Biochemist: The target is the repressor CsoR of the copZA operon, from Candidatus Kaiserbacteria bacterium: MEQERIQTRELVNRLSRIEGQVRALRRSVQDDMVKTDCIKTLSQVKAVTNALKHFGEAFAHASIRQCFAESMTKERLALRVEDIIRSTFSMS

The starting design is an 84-residue minibinder: SKETKKALNKLIKEAKKLLKGGKNPSPEEIKKAKKLLKKLIEILNEIVDDDEIVNWSKVEDAEELIELAELIVTIAFKAIVSPN

Predicted starting complex, target first:
Amino acid sequence: MEQERIQTRELVNRLSRIEGQVRALRRSVQDDMVKTDCIKTLSQVKAVTNALKHFGEAFAHASIRQCFAESMTKERLALRVEDIIRSTFSMS
Amino acid sequence: SKETKKALNKLIKEAKKLLKGGKNPSPEEIKKAKKLLKKLIEILNEIVDDDEIVNWSKVEDAEELIELAELIVTIAFKAIVSPN
Repeated sequence: MEQERIQTRELVNRLSRIEGQVRALRRSVQDDMVKTDCIKTLSQVKAVTNALKHFGEAFAHASIRQCFAESMTKERLALRVEDIIRSTFSMS
Repeated sequence: SKETKKALNKLIKEAKKLLKGGKNPSPEEIKKAKKLLKKLIEILNEIVDDDEIVNWSKVEDAEELIELAELIVTIAFKAIVSPN
């Protein structure tokens, strides 16, 4: 469906941005730890961590909507939705 | 049914109220979110009373079920990120 392709594209775009952020961190560490501003680098780590958490939320939302776009038994739907939501609680 | 939709909308209102809670989610708010998950699963088990495959995109209450599930996810992620 067109809506599913838009959601997938948005999720992949989020990951592409996160990849760029991680590459910037890798370059800072590879070039020279002495020249790296440690406060700036740790702030960048915090930013990547938050971006991954926001991606996880968006992915969980998309996964739930995908379950309701499919045909399945009520038992299978309940198991899938519960698994998604319990995974989010276990991340804390 | 109308009773199911009313129950779902009440739970959605509860979830939205939890999201508007203060700066730091309390252990009590997390416990309430886990209780909302239990209630969501109970409603799912009651909507269709057969063992056959259901096209969930056509179920009358599907959008309310999705909204409640998404709100519970948002509450869970707020608890993970919230402490500064």

Where do they meet?

Structural biologist: The binder's second and third helices and the loop between them cover a largely helical surface, from about target Lys53 to Ser92. It mixes hydrophobic residues such as Ile64, Phe68 and Phe89 with charged ones such as Glu57 and Arg65. All structures and outcomes here are computed, and none has been tested experimentally.

Biochemist: The first step changes the binder by p.Glu42Lys + p.Trp56Phe. What happens?

Structural biologist: It ranks lower and is dropped. Binder position 42, in helix 2, has no lasting contact either way. The loop's Trp56 lies against target Phe68, Lys74 and Leu77 and hydrogen-bonds to the Met72 backbone. Phenylalanine keeps that packing but, lacking the indole NH, loses the bond, which may explain the decline.

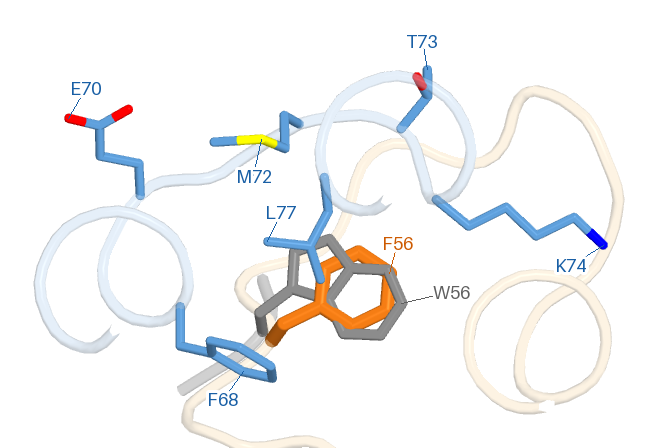
Binder p.Trp56Phe near target Phe68, Met72, Lys74 and Leu77, with the old side chain gray, the new one orange and target residues blue. The close-ups each come from a single predicted structure, whose polar contacts are dashed; the text counts only contacts that most of the models share.

Biochemist: What about p.Ser57Asp + p.Ile66Leu + p.Ala69Ser?

Structural biologist: That is a poorer predicted binder. In the binder's loop, Asp57 keeps the backbone bond to target Phe68, and in helix 3, Leu66 and Ser69 both touch target Ile64. A hydroxyl may suit that hydrophobic neighbor poorly, but the contacts identify no clear cause.

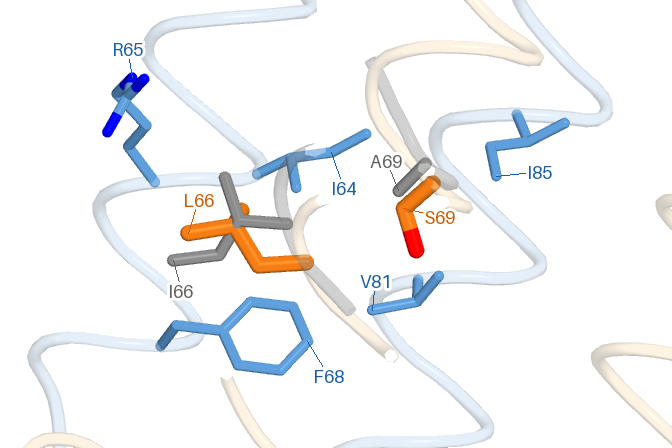
Binder p.Ile66Leu + p.Ala69Ser near target Ile64, Arg65 and Phe68.

Biochemist: And p.Ile53Val + p.Trp56Ile + p.Thr74Ile?

Structural biologist: A large predicted loss, with no reliable placement on the target. Isoleucine can supply neither binder Trp56's ring nor the hydroxyl of Thr74, which hydrogen-bonds from helix 3 to target Glu57 and His61. The loop's Ile53, beside target Ser71 and Met72, also shrinks, so the blame can't be divided.

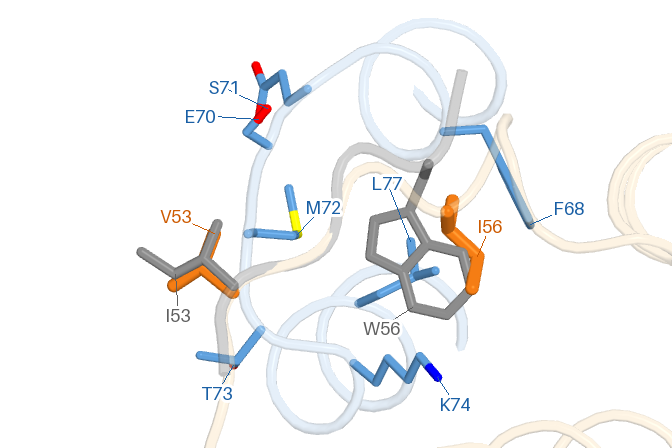
Binder p.Trp56Ile + p.Ile53Val near target Phe68, Ser71, Met72 and Leu77.

Biochemist: How does p.Asn45Lys + p.Glu70Leu fare?

Structural biologist: It outperforms the start in silico and becomes the working design. Binder Lys45, in helix 2, retains a backbone hydrogen bond with target Lys74 and reaches Ala78. In helix 3, Leu70 gives up glutamate's salt bridge to target Arg65, keeps His61 and adds Ile64. Covering more hydrophobic surface plausibly outweighs the lost charge pair, though either change could be responsible.

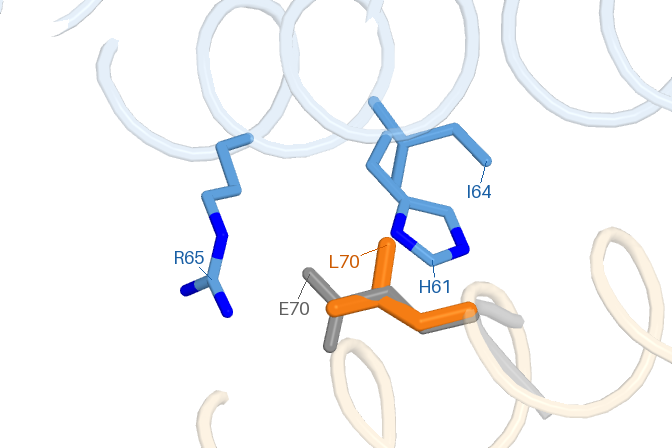
Binder p.Glu70Leu near target His61, Ile64 and Arg65.

Biochemist: From there, p.Asn55Asp + p.Trp56Ile + p.Ser57Lys?

Structural biologist: It ranks far lower, and the model can't settle on a binding position. In the binder's loop, Asn55 only grazes target Ser71, and Ser57 bonds to target Phe68 through its backbone. That makes the missing tryptophan the likeliest cause, although the new charges could contribute.

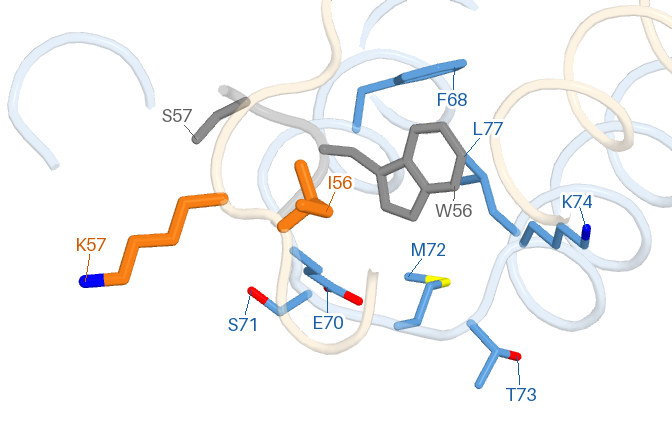
Binder p.Trp56Ile + p.Ser57Lys, overlaid on the earlier design's pose, near target Phe68, Met72 and Lys74.

Biochemist: What comes of p.Glu52Pro + p.Ile53Glu + p.Leu65Phe?

Structural biologist: A predicted loss. The binder's loop position 52 hardly reaches the target either way, and Phe65, in helix 3, meets target Phe68 as leucine did. Binder Glu53 keeps target Met72 but loses Ser71. A charge may be a poor substitute for hydrophobic packing there, or the proline may constrain the loop.

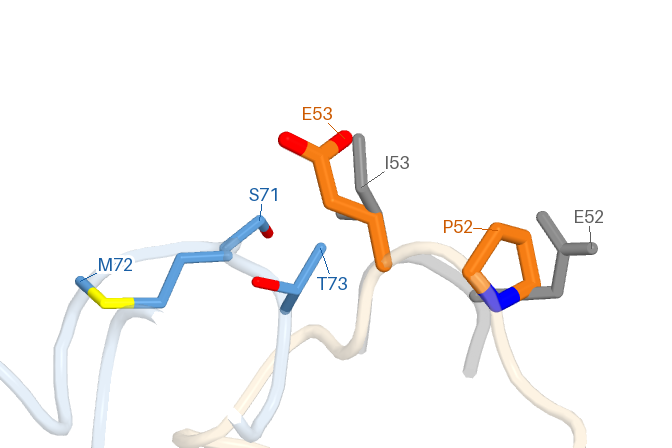
Binder p.Ile53Glu + p.Glu52Pro near target Ser71, Met72 and Thr73.

Biochemist: And p.Leu37Phe + p.Ile66Glu + p.Thr74Ser?

Structural biologist: It ranks about level, so the working design stays. In helix 2, binder Phe37 adds target Phe89 to leucine's contacts with Glu82, Ile85 and Arg86. Binder Glu66 keeps target Phe68 and adds Arg65, while Ser74 preserves threonine's hydrogen bonds. Lost packing by binder Ile41 and Val73 may offset the additions.

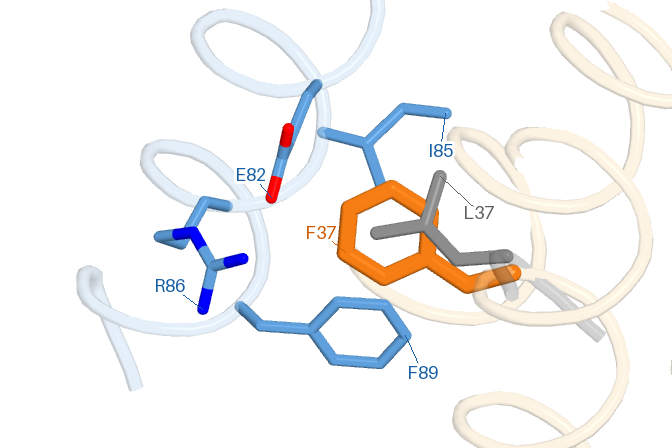
Binder p.Leu37Phe near target Glu82, Ile85, Arg86 and Phe89.

Biochemist: What does p.Ile53Val + p.Ala76Val + p.Phe77Arg do?

Structural biologist: It gives a better predicted binder, and all three changes enter the working design. Binder Val53 keeps isoleucine's contacts, and Val76, in helix 3, puts more hydrophobic bulk against target Thr88 and Phe89. Next door, Phe77 lay across target Lys53, Gly56, Glu57, Thr88 and Met91, whereas Arg77 rests on His54 and Glu57 and forms a salt bridge with the latter. Matching that charge may help, but no change is tested alone.

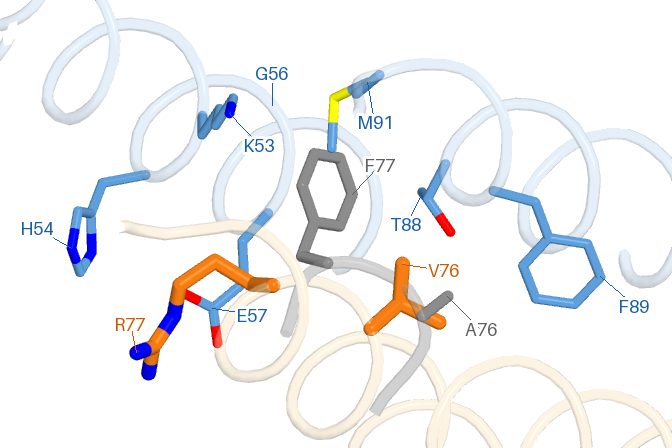
Binder p.Phe77Arg + p.Ala76Val near target His54, Glu57, Thr88 and Phe89.

Biochemist: Then p.Ile30Leu + p.Lys34Arg + p.Asp49Pro?

Structural biologist: The ranking is essentially unchanged, and these aren't kept. In helix 2, binder Leu30 newly reaches target Phe89, which Arg34 touches as lysine did. The loop's Pro49 loses aspartate's backbone hydrogen bond with target Lys74, but binder Asp50 picks up a salt bridge to that residue. The exchanges seem to cancel.

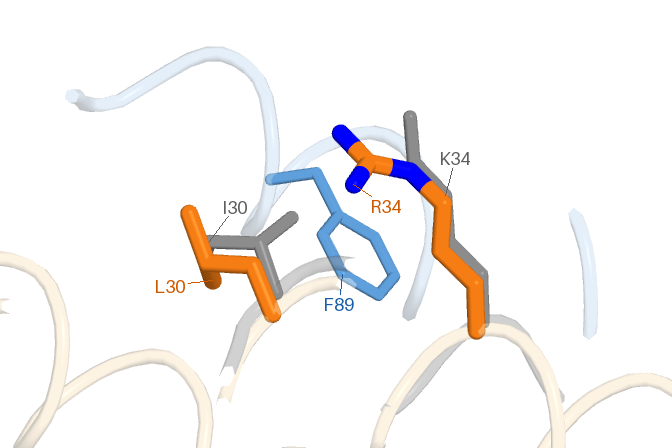
Binder p.Lys34Arg + p.Ile30Leu near target Phe89.

Biochemist: How about p.Leu37Arg + p.Asp49Glu + p.Trp56Met?

Structural biologist: It underperforms badly in silico, yielding no trustworthy complex. Binder Arg37 puts a positive charge where leucine packed against target Ile85, Phe89 and the positive Arg86, while Met56 lacks tryptophan's ring and NH. Either seems more disruptive than lengthening the binder's Asp49, beside target Lys74.

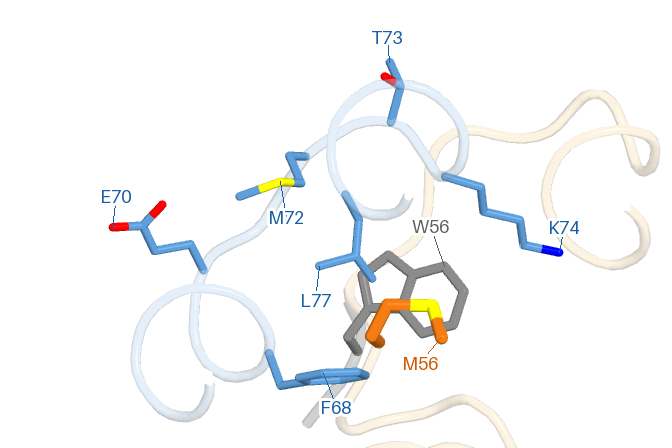
Binder p.Trp56Met near target Phe68, Met72, Lys74 and Leu77.

Biochemist: And p.Glu52Leu + p.Ala69Val + p.Ile72Ser?

Structural biologist: This is a much poorer predicted binder, whose position is left uncertain. Binder Glu52 and Ile72 only brush the target, so their contacts explain little. Val69 may crowd target Ile64, where alanine fitted, or serine at 72 may weaken the binder's own packing around helix 3.

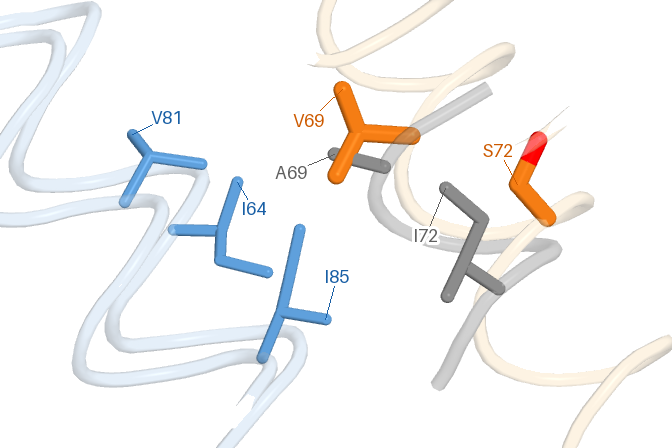
Binder p.Ala69Val + p.Ile72Ser near target Ile64, Val81 and Ile85.

Biochemist: What follows from p.Leu37Phe + p.Ile80Val?

Structural biologist: A large predicted loss. Binder Phe37 now misses target Phe89, and the shorter Val80, at the end of helix 3, keeps target Lys53 and Ser92 but loses Met91. The binder's tail, Ser82 and Pro83, also lets go of target Lys46 and Asn50. Phe37 appeared earlier in a level step, which casts suspicion on Val80, though the background differs.

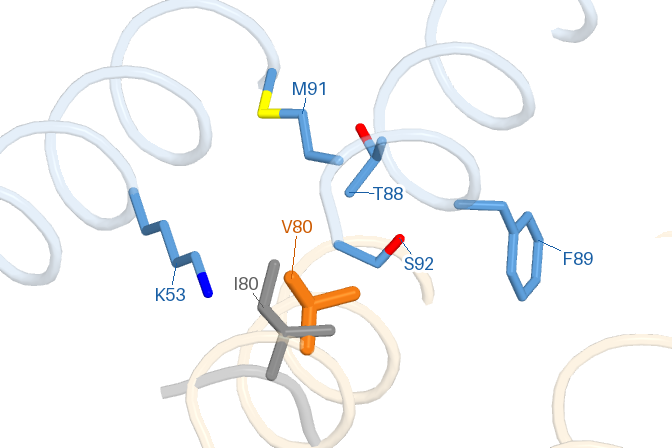
Binder p.Ile80Val near target Lys53, Met91 and Ser92.

Biochemist: And p.Lys34Arg + p.Val81Leu?

Structural biologist: That ranks lower. Binder Arg34 still touches target Phe89 but comes near the like charge of Arg86. Just past helix 3, Leu81 keeps target Asn50 and loses valine's contact with Lys53. Since Arg34 was tolerated in different company, the leucine may matter more.

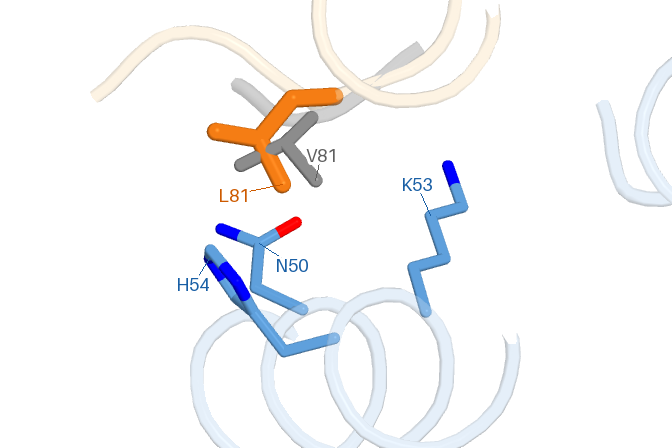
Binder p.Val81Leu near target Asn50, Lys53 and His54.

Biochemist: What about p.Leu44Ile + p.Thr74Ser?

Structural biologist: It underperforms the working design in silico. In helix 2, binder Ile44 keeps target Leu77 and Ala78 but loses Lys74, perhaps because it branches nearer the backbone. Binder Ser74 bonds to target Glu57 but no longer His61, and the tail contacts disappear. Serine held both bonds earlier, so it isn't clearly the cause.

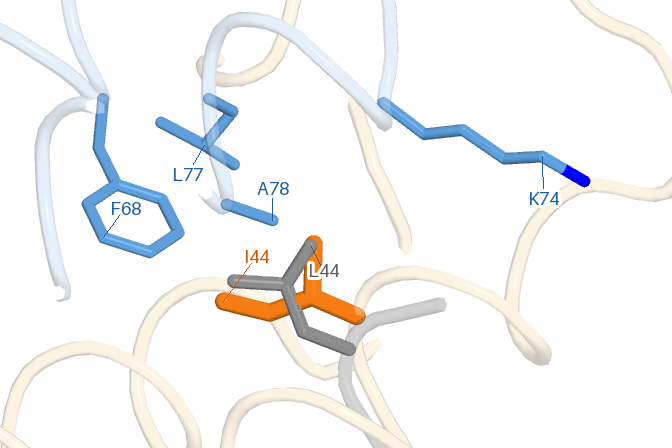
Binder p.Leu44Ile near target Lys74, Leu77 and Ala78.

Biochemist: How does p.Trp56Ile + p.Val81Ser compare?

Structural biologist: It ranks far lower, with no dependable binding arrangement. Binder Ser81 offers less hydrophobic surface for target Asn50 and Lys53, and Ile56 again removes the ring from target Phe68 and Leu77. Every variant with a nonaromatic residue at 56 has fared this way, although always alongside other changes.

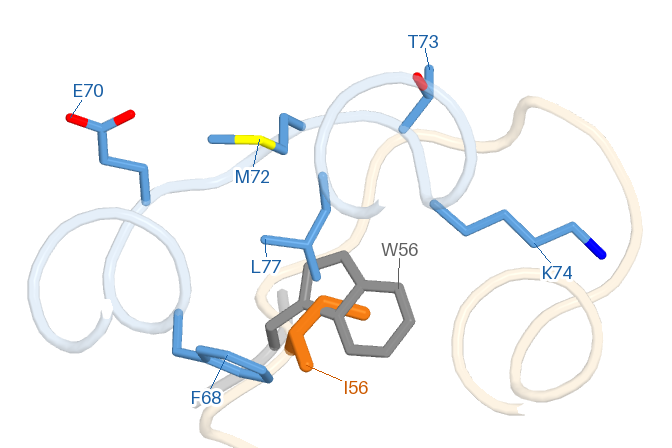
Binder p.Trp56Ile near target Phe68, Met72, Lys74 and Leu77.

Biochemist: And p.Val73Lys + p.Ile80Asp?

Structural biologist: Another steep predicted loss, without a credible docked structure. In helix 3, binder Val73 nestles against target Glu57, Ala60 and His61, and Ile80 against Lys53, Met91 and Ser92. Although each new charge has an opposite charge nearby, these spots probably need hydrophobic packing more.

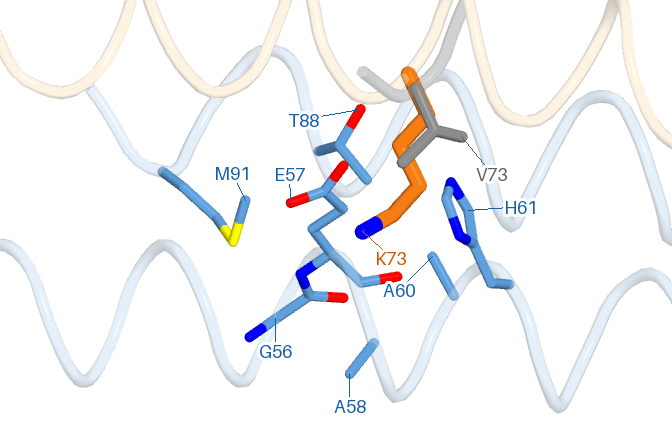
Binder p.Val73Lys, overlaid on the earlier design's pose, near target Glu57, Ala60 and His61.

Biochemist: What happens with p.Leu65Gly + p.Ile80Tyr?

Structural biologist: The result is a poorer predicted binder. Binder Gly65 gives up nearly all of leucine's contact with target Phe68 and may loosen helix 3. Tyr80 keeps target Ser92 and the backbone bond with Lys53, but no longer packs against Lys53 or Met91, suggesting that extra bulk can't replace fit.

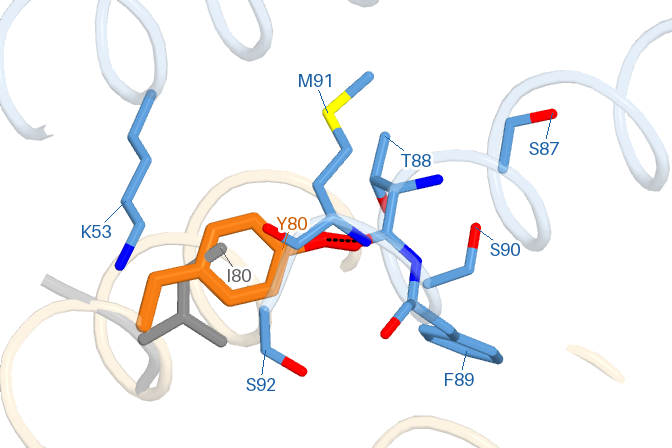
Binder p.Ile80Tyr near target Lys53, Met91 and Ser92.

Biochemist: And p.Lys34Arg + p.Ile80Met + p.Val81Asn?

Structural biologist: It ranks lower. Binder Arg34 again approaches target Arg86, and Met80 trades target Lys53 and Met91 for Phe89. Binder Asn81 gains a hydrogen bond to target Lys53 but loses Asn50, and Ser82 loses its contacts too. The new bond apparently doesn't make up for the rest.

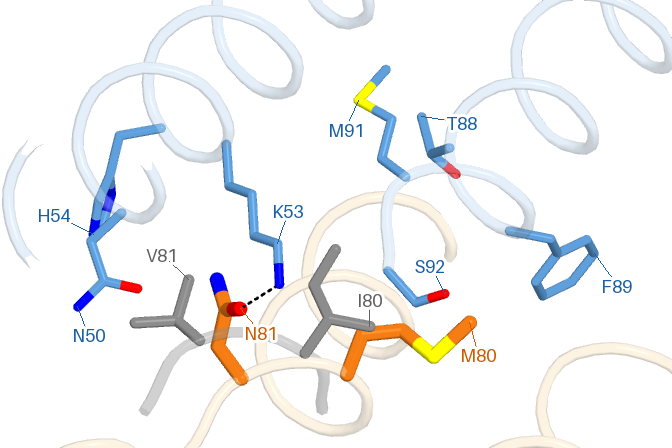
Binder p.Ile80Met + p.Val81Asn near target Asn50, Lys53, Phe89 and Met91.

Biochemist: Which design comes out best overall?

Structural biologist: The one carrying p.Asn45Lys + p.Ile53Val + p.Glu70Leu + p.Ala76Val + p.Phe77Arg. It ranks far above the start, and its interface is predicted with confidence: SKETKKALNKLIKEAKKLLKGGKNPSPEEIKKAKKLLKKLIEILKEIVDDDEVVNWSKVEDAEELIELALLIVTIVRKAIVSPN

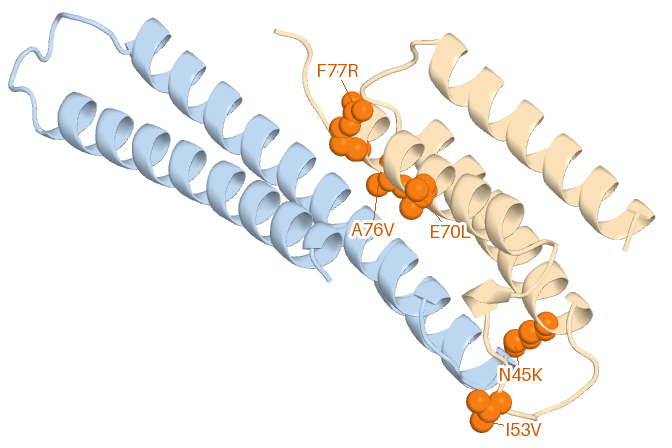
The whole final complex, with the target pale blue, the binder pale orange and side chains that differ from the start as orange spheres.

Biochemist: So what does this target want from a binder?

Structural biologist: The predictions favor tryptophan at binder position 56, covering target Phe68, Lys74 and Leu77 and bonding to the Met72 backbone. In helix 2, they favor Leu37 against target Ile85 and Phe89, Leu44 against Leu77 and Ala78, and Lys45, which pairs with target Glu75 in the final model.

Along helix 3, they favor hydrophobic side chains of the right size: Leu65 on target Phe68, Ala69 and Leu70 on Ile64, Val73 on Ala60, Val76 on Phe89, and Ile80 with the adjoining Val81 around Lys53. The binder's Thr74 hydroxyl and Arg77 charge complement target Glu57.

The changes to avoid, inferred from combinations, are replacing binder Trp56 or Ile80, putting charge at 37 or 73, and loosening the tail's contact with target Lys46 and Asn50.